# Reshaping a nanobody against a bacterial cofactor biosynthesis protein

An exposed β-strand beside a helix poses a mixed chemical problem. A binder must satisfy backbone hydrogen-bonding groups, cover nonpolar side chains and accommodate the acids and bases around them. Such was the site on this target, a bacterial dinitrogenase iron-molybdenum cofactor biosynthesis domain-containing protein.

Target sequence: MKIAIPIFKDRVAPHFGSSSEVLLVEIRSGSVHQEAKWDVGGQGPLEMARRLLDLGVDKIICGGIDRFYREWLINKGVSVDDNRKGKASEIIQKMLRDKKMFSPLKKGGN

Starting nanobody: QVQLVETGGGLVQPGGSLRLSCTASGFSFSSYTLRWVRQAPGKGLEWLSGIDSDGRITTYADSVKGRFTISRDNAKNTLYLQMNSLQPDDTAVYFCAAQEDSDSSIWFDDLDLQYWGQGTQVTVSS

Folding the sequences together gives this model.
């Protein structure tokens, strides 16, 4: 499962469209397989959302997000877990400890 | 003729810094994702870091995260690795490697890579 987290200084960005970086995380067998950081510098929220689809992202964890982008991503098959805050690394680790991080969502990626 | 040539290796004291360069020729550098990989004496290959074709997406192994910085200059066909806080465990031959960019190649899956450099020796010794 591939997860994207818009961040500001290692914390979840307050708003989806205002982040300067996105943390990209691949989860395999209940653990972090790989992490990458994406410098989105100067790109708008639509360009960011389209790139996330091209990267094969399954889930976005973010703070605030405009309803337009939230619904657009959901319609494209991306899970949106909004209204999150704090250190992105801690959110990922808590999610892994709690298991079933995609239990409410039926379709998990291969 | 494809070539990747690493430079900048040498002897450094623990806690020191080095900057490695990898100069490429013979292929369209800006269309390739790039890697740094090392091999310590008597050990296998260890993947360290990767960078996408435009330099916007980077990834690091846990062993070097926060100490090493990957970057590229597509105008100079050159890949860099800035290595800080070096320790004896960092002693190895360092290789650059290249893989043609594709939709999922950004995730830096493994070491089955198209092009490899000859390596440069880094020795960290008190």
């Amino acid at each position: 499962m591939k997860i994207a987290i818009p961040i500001f200084k290692d914390r979840v960005a307050p708003h989806f469209g205002s982040s300067s970086e996105v943390l990209l995380v691949e989860i395999r067998s209940g653990s972090v397989h790989q992490e990458a950081k994406w410098d989105v510098g100067g790109q708008g929220p639509l360009e960011m959302a389209r790139r996330l689809l091209d990267l094969g992202v399954d889930k976005i964890i973010c703070g605030g997000i405009d309803r337009f982008y939230r619904e657009w991503l959901i319609n494209k098959g991306v899970s949106v877990d909004d209204n999150r805050k704090g250190k992105a690394s801690e959110i990922i680790q808590k999610m892994l400890r709690d298991k079933k991080m995609f239990s409410p969502l039926k379709k998990g990626g291969n | 003729q494809v070539q990747l040539v690493e430079t900048g290796g040498g002897l450094v004291q623990p806690g020191g810094s080095l900057r490695l360069s990898c100069t490429a020729s013979g292929f369209s550098f800006s269309s390739y994702t790039l890697r740094w990989v090392r091999q310590a004496p008597g050990k296998g290959l260890e993947w360290l870091s990767g960078i996408d074709s435009d330099g916007r997406i980077t990834t690091y192994a846990d062993s070097v995260k926060g100490r090493f910085t990957i970057s590229r200059d597509n105008a100079k066909n050159t890949l860099y690795l800035q290595m800080n806080s070096l320790q004896p465990d960092d002693t190895a031959v360092y290789f650059c490697a290249a893989q043609e960019d594709s939709d999922s190649s950004i995730w830096f899956d493994d070491l089955d890579l198209q092009y490899w450099g000859q390596g440069t020796q880094v020795t960290v010794s008190s």

All structures and outcomes here were computed by a predictive model, and none was confirmed by experiment. Numbering is sequential along each chain, with no antibody scheme, and residues belong to the binder unless assigned to the target.

At the start, CDR2 ran along a target strand, with R56 and T58 pairing backbone to backbone with target D39 and K37. Between them, I57 rested against target L24, W38 and L55. Framework K65 formed a salt bridge with target E35, and W107 in CDR3 lay across target K2, L24, V25 and E26. Each step altered the template, meaning the best design so far.

## Step 1: R56P/W107T

R56P/W107T was predicted to be very harmful, and the starting design stayed the template. The variant could not be placed reliably on the target. Proline removed a backbone NH in CDR2, and threonine offered far less surface than tryptophan, so either change could have been responsible.

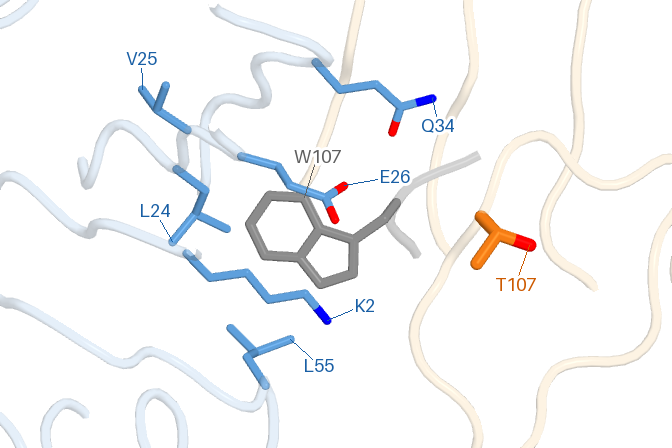
W107T laid onto the template's pose, with the old side chain gray, the new one orange and target K2, L24, V25 and E26 blue. The close-ups each come from a single predicted structure, whose polar contacts are dashed; the text follows the consensus of the predictions, so the two can differ.

## Step 2: T58R/I106T/W107Y

The prediction for T58R/I106T/W107Y was strongly harmful, with no dependable binding geometry. T58 had paired with target K37, while I106 had only grazed target L55. Keeping an aromatic ring at 107 was not enough in this combination, although tyrosine could not be blamed alone.

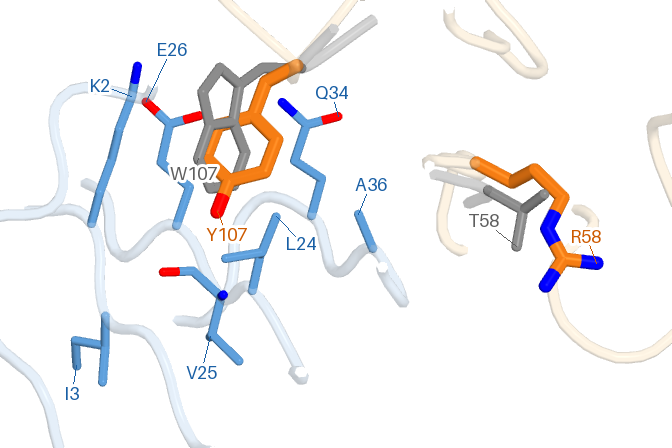
W107Y and T58R with target K2, L24, E26, Q34 and A36.

## Step 3: I57V/W107A

I57V/W107A was also predicted to do great harm. Both original side chains had touched target L24, and both were shortened. No trustworthy complex emerged, plausibly because too little nonpolar surface remained to cover that patch.

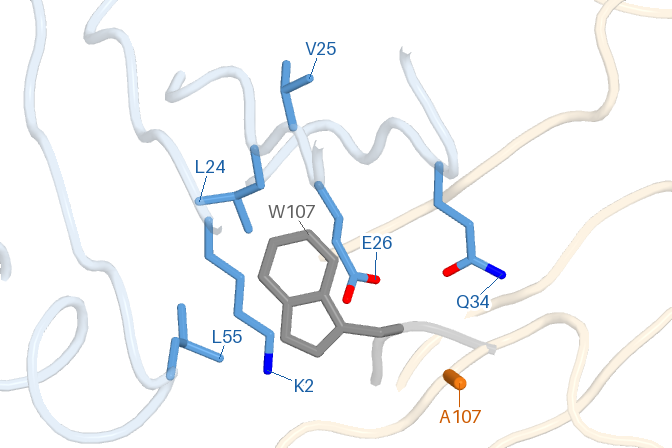
W107A laid onto the template's pose, beside target K2, L24, V25 and E26.

## Step 4: R56H/T58M/F108T

Together, R56H/T58M/F108T came out as very harmful in the prediction. R56 and T58 had held the target strand, and F108 had brushed target Q34. Histidine and methionine can make the same backbone bonds in principle, and without a reliable structure the cause stayed unclear.

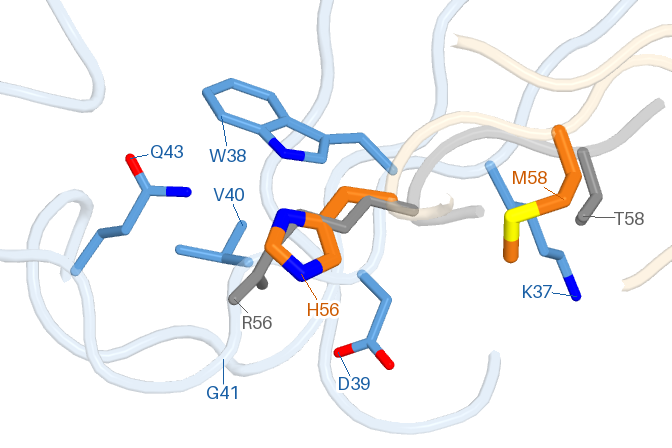
R56H and T58M beside target K37, W38, D39 and G41.

## Step 5: D103Y

D103Y was predicted to be helpful and entered the template. In CDR3, aspartate had scarcely reached D54 on the target helix, whereas tyrosine packed against it. Exchanging a negative charge for a neutral ring probably suited this acidic neighbour. Elsewhere, D52 gained a salt bridge with target R51, and R56 gained contact with target Q43.

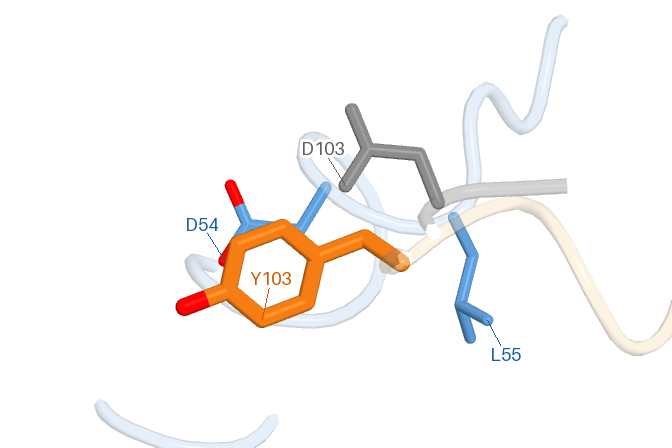
D103Y beside target D54 and L55.

## Step 6: D109S/L111P

D109S/L111P was predicted to be harmless but no improvement, so it was not kept. In CDR3, D109 had hydrogen-bonded to target H33, and serine bonded to target E26 instead, perhaps an even trade. Neither leucine nor proline at 111 touched the target consistently.

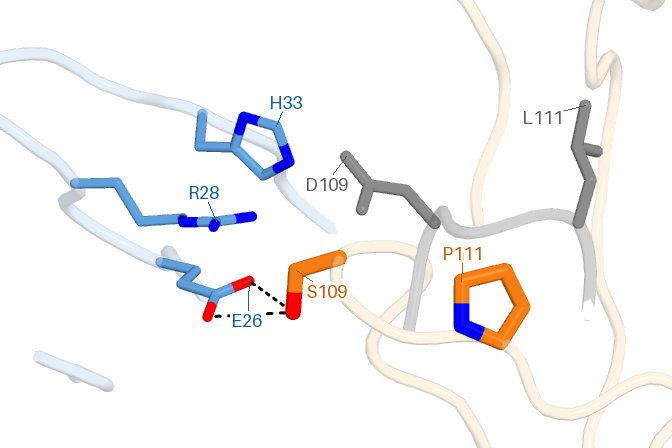
D109S and L111P near target E26, R28 and H33, with the old binder laid onto the new pose.

## Step 7: I57F/D109N

Severe harm was predicted for I57F/D109N, which left the binder without a credible placement. Phenylalanine may have been too bulky for the space isoleucine filled among target L24, W38 and L55. However, position 109 lost its charge near target H33 at the same time.

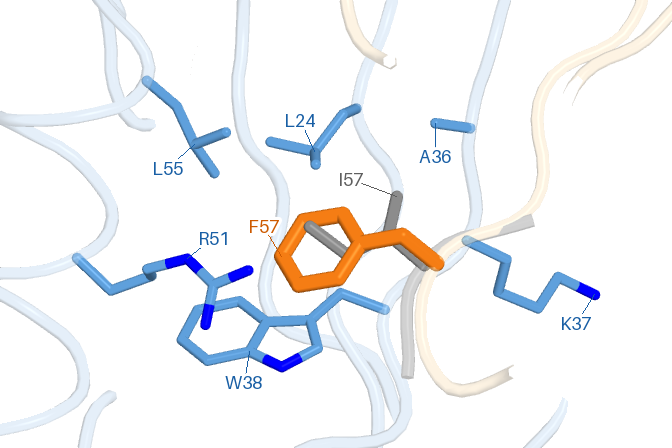
I57F among target L24, W38, R51 and L55.

## Step 8: R56L/I57Y/F108N

R56L/I57Y/F108N was predicted to be highly harmful, and its position on the target was uncertain. Leucine could not offer arginine's side-chain hydrogen bonds to the backbone of target D39 and G41. Crowding by a ring at 57 was again possible, while F108 had little contact to lose.

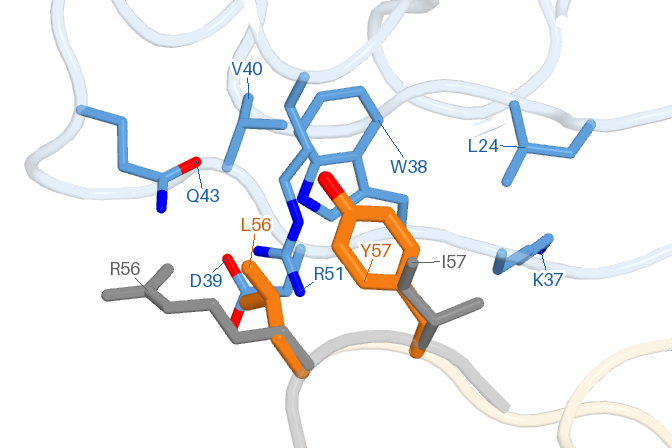
I57Y and R56L laid onto the template's pose, near target L24, W38, D39 and Q43.

## Step 9: D109G

On its own, D109G was predicted to be harmful. The hydrogen bond to target H33 disappeared, leaving only a glancing contact with target Q34. This suggested that a polar side chain was useful here, though glycine may also have loosened the loop.

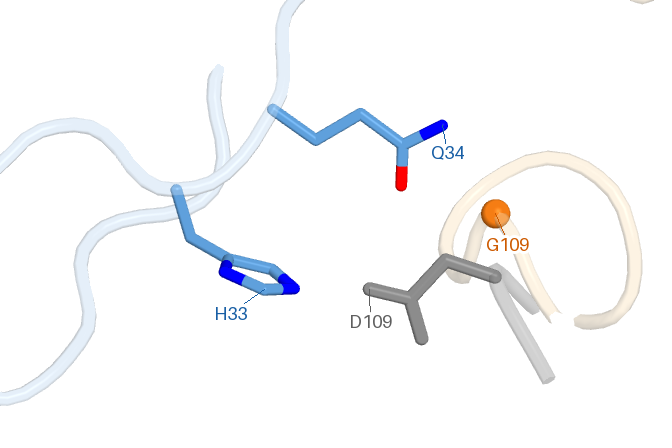
D109G beside target H33 and Q34.

## Step 10: L34M/S104R/F108L

The prediction for L34M/S104R/F108L was helpful, and all three changes joined the template. S104 had hardly met target D54, but arginine hydrogen-bonded to its backbone and lay against target L55 and G56. Where F108 had skimmed target Q34, leucine packed against it and made a backbone hydrogen bond.

Position 34 in CDR1 made no lasting contact before or after, so longer reach at 104 and a closer fit at 108 were the likelier explanations, though neither was isolated. D109 also now sat near the like charge of target E26.

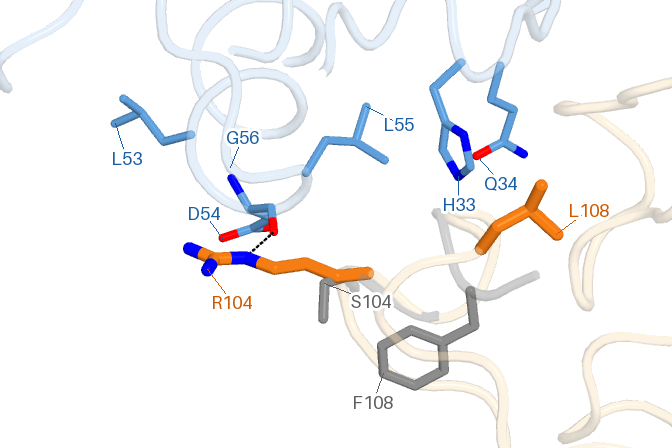
S104R and F108L with target Q34, D54, L55 and G56.

## Step 11: R56K/T59Q/Y103F

R56K/T59Q/Y103F had a harmful predicted effect. Lysine preserved the backbone pairing with target D39 but lost arginine's additional bonds to target D39 and G41 and its contact with target Q43. Glutamine at 59 lost the bond to the backbone of target E35, and I106 lost its bond to target Q34. Since phenylalanine still rested on target D54, the CDR2 changes seemed the likelier cause.

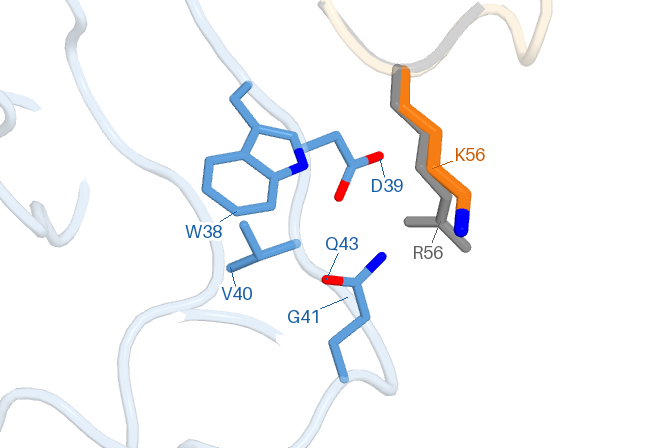
R56K beside target D39, G41 and Q43.

## Step 12: D52N/Q114D

D52N/Q114D was predicted to be harmful. Neutral asparagine in CDR2 gave up the salt bridge with target R51, while position 114 had no stable contact in either form. The missing charge pair was a plausible cause, although the hydrogen bonds from R104 to target D54 and from I106 to target Q34 also vanished.

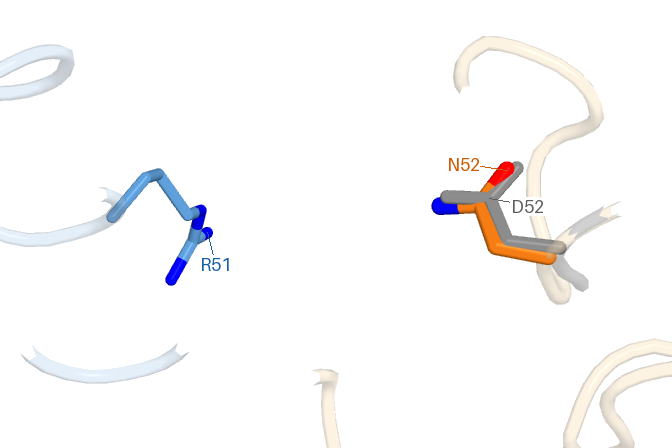
D52N beside target R51.

## Step 13: I57V

I57V alone was predicted to be very harmful. Valine still touched target W38 but no longer packed against target L24 or L55, and R56 lost its bond to target G41. Valine is just one carbon smaller than isoleucine, so this nonpolar patch appeared to demand a close fit. Even a conservative change can be costly at such a position.

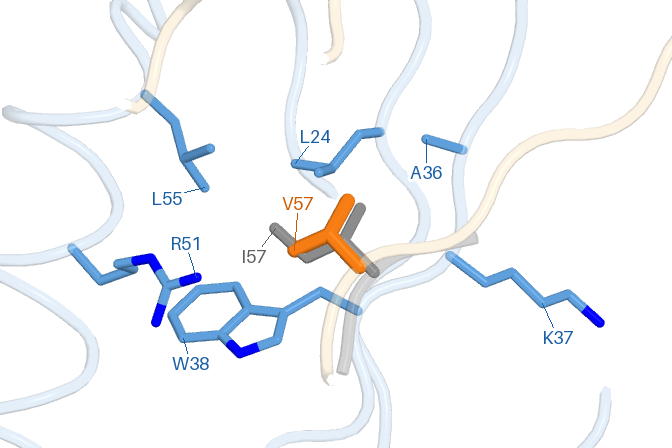
I57V among target L24, W38 and L55.

## Step 14: D52S/R56P

Harm was predicted for D52S/R56P. Serine could not sustain the salt bridge with target R51. Proline kept the backbone pairing with target D39 and leaned on target W38, but lost arginine's other contacts. I57 also slipped off target L24, and Y103 off target D54, suggesting that the disturbance spread across the interface.

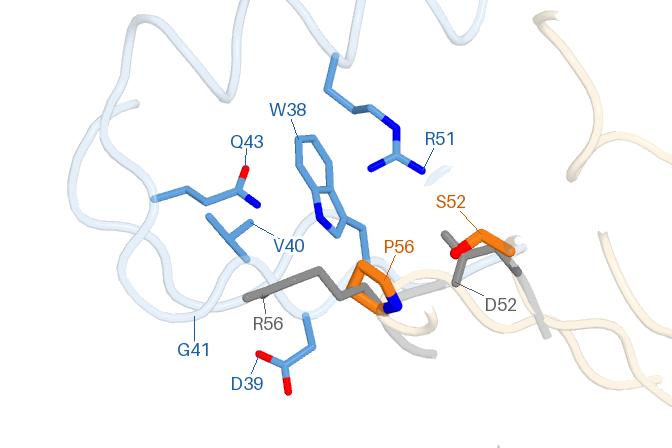
R56P and D52S with target W38, D39, G41 and R51.

## Step 15: R104G/L108F

R104G/L108F was predicted to be harmful. Glycine bonded backbone to backbone with target D54 but had no side chain to cover target L55 and G56. Restoring phenylalanine left only faint contact with target Q34, and both 108 and I106 lost their backbone bonds to it. This supported the reading of step 10 without separating the two positions.

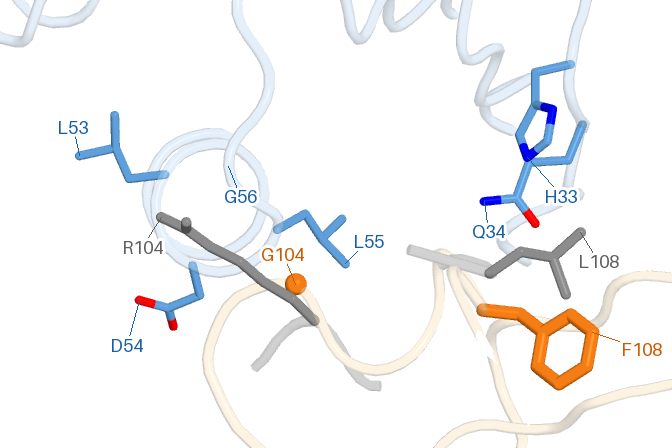
R104G and L108F with target Q34, D54, L55 and G56.

## Step 16: I57T/T59S/D109R

For I57T/T59S/D109R, the predicted harm was large. Threonine at 57, like valine, packed only against target W38. Serine at 59 kept contact with target A36 but lost the hydrogen bonds to target Q34 and E35. Arginine at 109 reached target H33 and Q34, giving up a salt bridge that aspartate made with target K2. Given step 13, the smaller residue at 57 could have explained much of the loss.

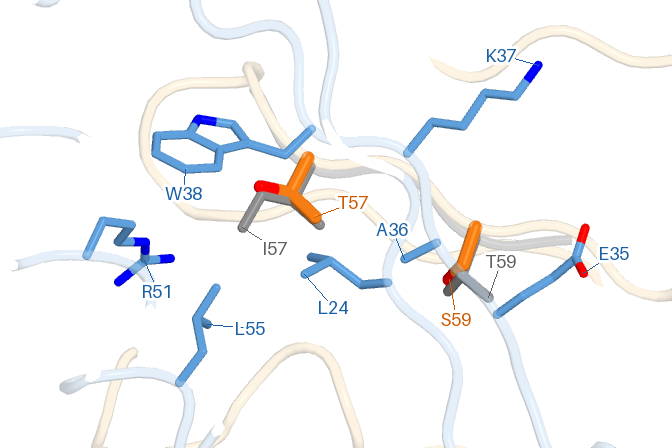
I57T and T59S with target L24, E35, A36, W38 and L55.

## Step 17: D109S/L113I

D109S/L113I was predicted to be helpful and became the template. Serine replaced a like-charge encounter with target E26 by a hydrogen bond, while D110 took over the salt bridge with target K2. The gain came although R104 moved near that same lysine and lost its bond to target D54, and R56 released target G41 and Q43.

D109S had brought no gain in step 6, perhaps because the repulsion arose only in step 10. Its partner change also differed, so an indirect effect of L113I, which made no steady contact, remained possible.

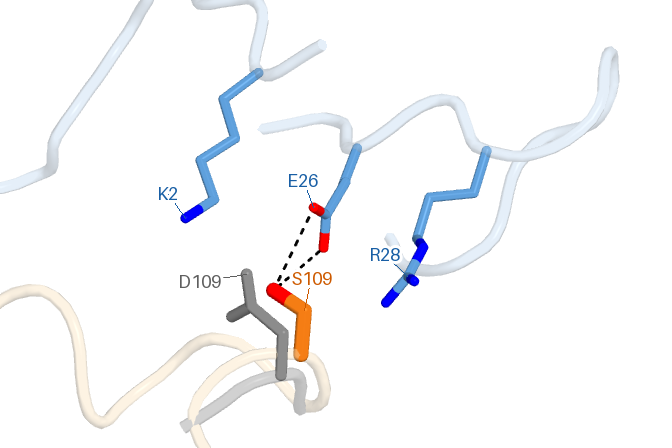
D109S beside target K2, E26 and R28.

## Step 18: D52E/I57V/S109G

D52E/I57V/S109G was predicted to be very harmful. Glutamate formed a salt bridge with target R51, which D52 by then only grazed, and Y60 and D62 gained backbone bonds to target E35 and H33. Yet valine again lost target L24 and L55, glycine lost target E26, and T59 lost its hydrogen bonds. The new contacts apparently could not make up for these losses.

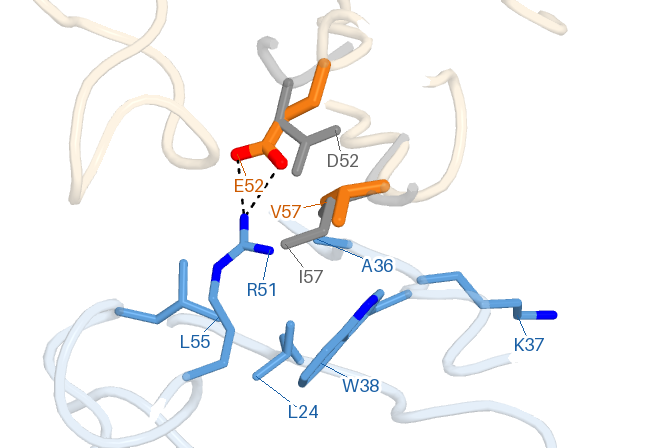
I57V and D52E with target L24, W38, R51 and L55.

## Step 19: I57Y/T59Y/S109R

A strongly harmful effect was predicted for I57Y/T59Y/S109R, and the template stood. Larger side chains replaced the isoleucine on the nonpolar patch, the threonine on the target strand and the serine bonded to target E26. Crowding was plausible, but there was no reliable complex to show it.

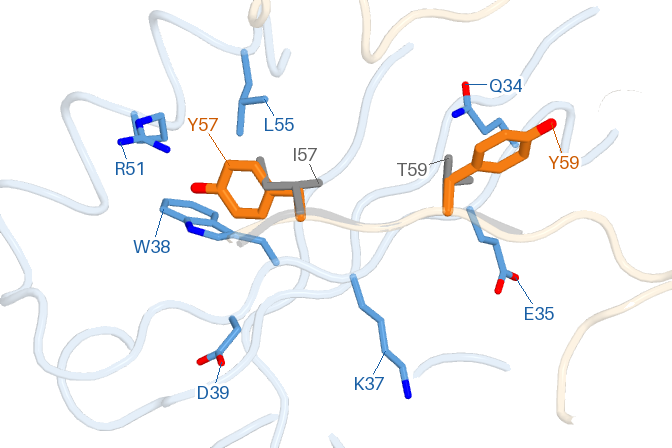
I57Y and T59Y laid onto the template's pose, near target Q34, E35, W38 and L55.

## What the target favors

The best design came from step 17 and carried L34M/D103Y/S104R/F108L/D109S/L113I. It was predicted to be far better than the start, with a confidently modelled interface.

Final nanobody: QVQLVETGGGLVQPGGSLRLSCTASGFSFSSYTMRWVRQAPGKGLEWLSGIDSDGRITTYADSVKGRFTISRDNAKNTLYLQMNSLQPDDTAVYFCAAQEDSYRSIWLSDLDIQYWGQGTQVTVSS

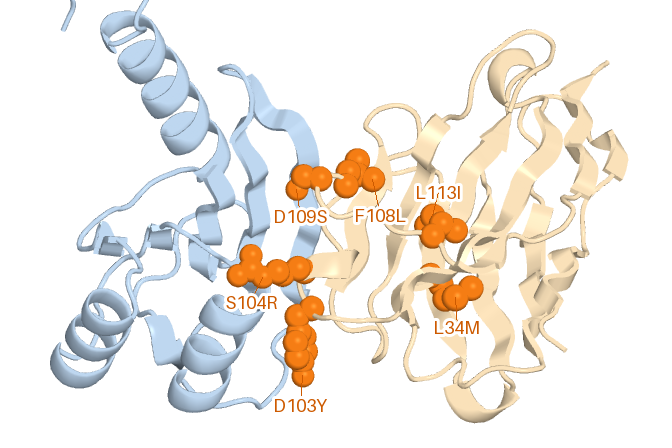
The whole final complex, with the target pale blue, the binder pale orange and side chains that differ from the start as orange spheres.

The predictions favored a CDR2 that paired with the target strand and set isoleucine at 57 against target L24, W38 and L55. Every variant with a smaller or aromatic residue there fared far worse, though only valine was tested alone. The best designs also kept R56, T58 and T59 for hydrogen bonding, an acidic D52 near target R51, and K65, never varied, opposite target E35.

In CDR3, the predictions favored the broad ring of W107, although it was only ever replaced alongside other changes. Around it they preferred tyrosine at 103 against the target helix, and arginine at 104 together with leucine at 108. A small, neutral hydrogen-bond donor at 109 suited target E26, with D110 balancing target K2. They argued against resizing I57, shrinking W107, using glycine at 109, or leaving acidic side chains facing target D54 and E26.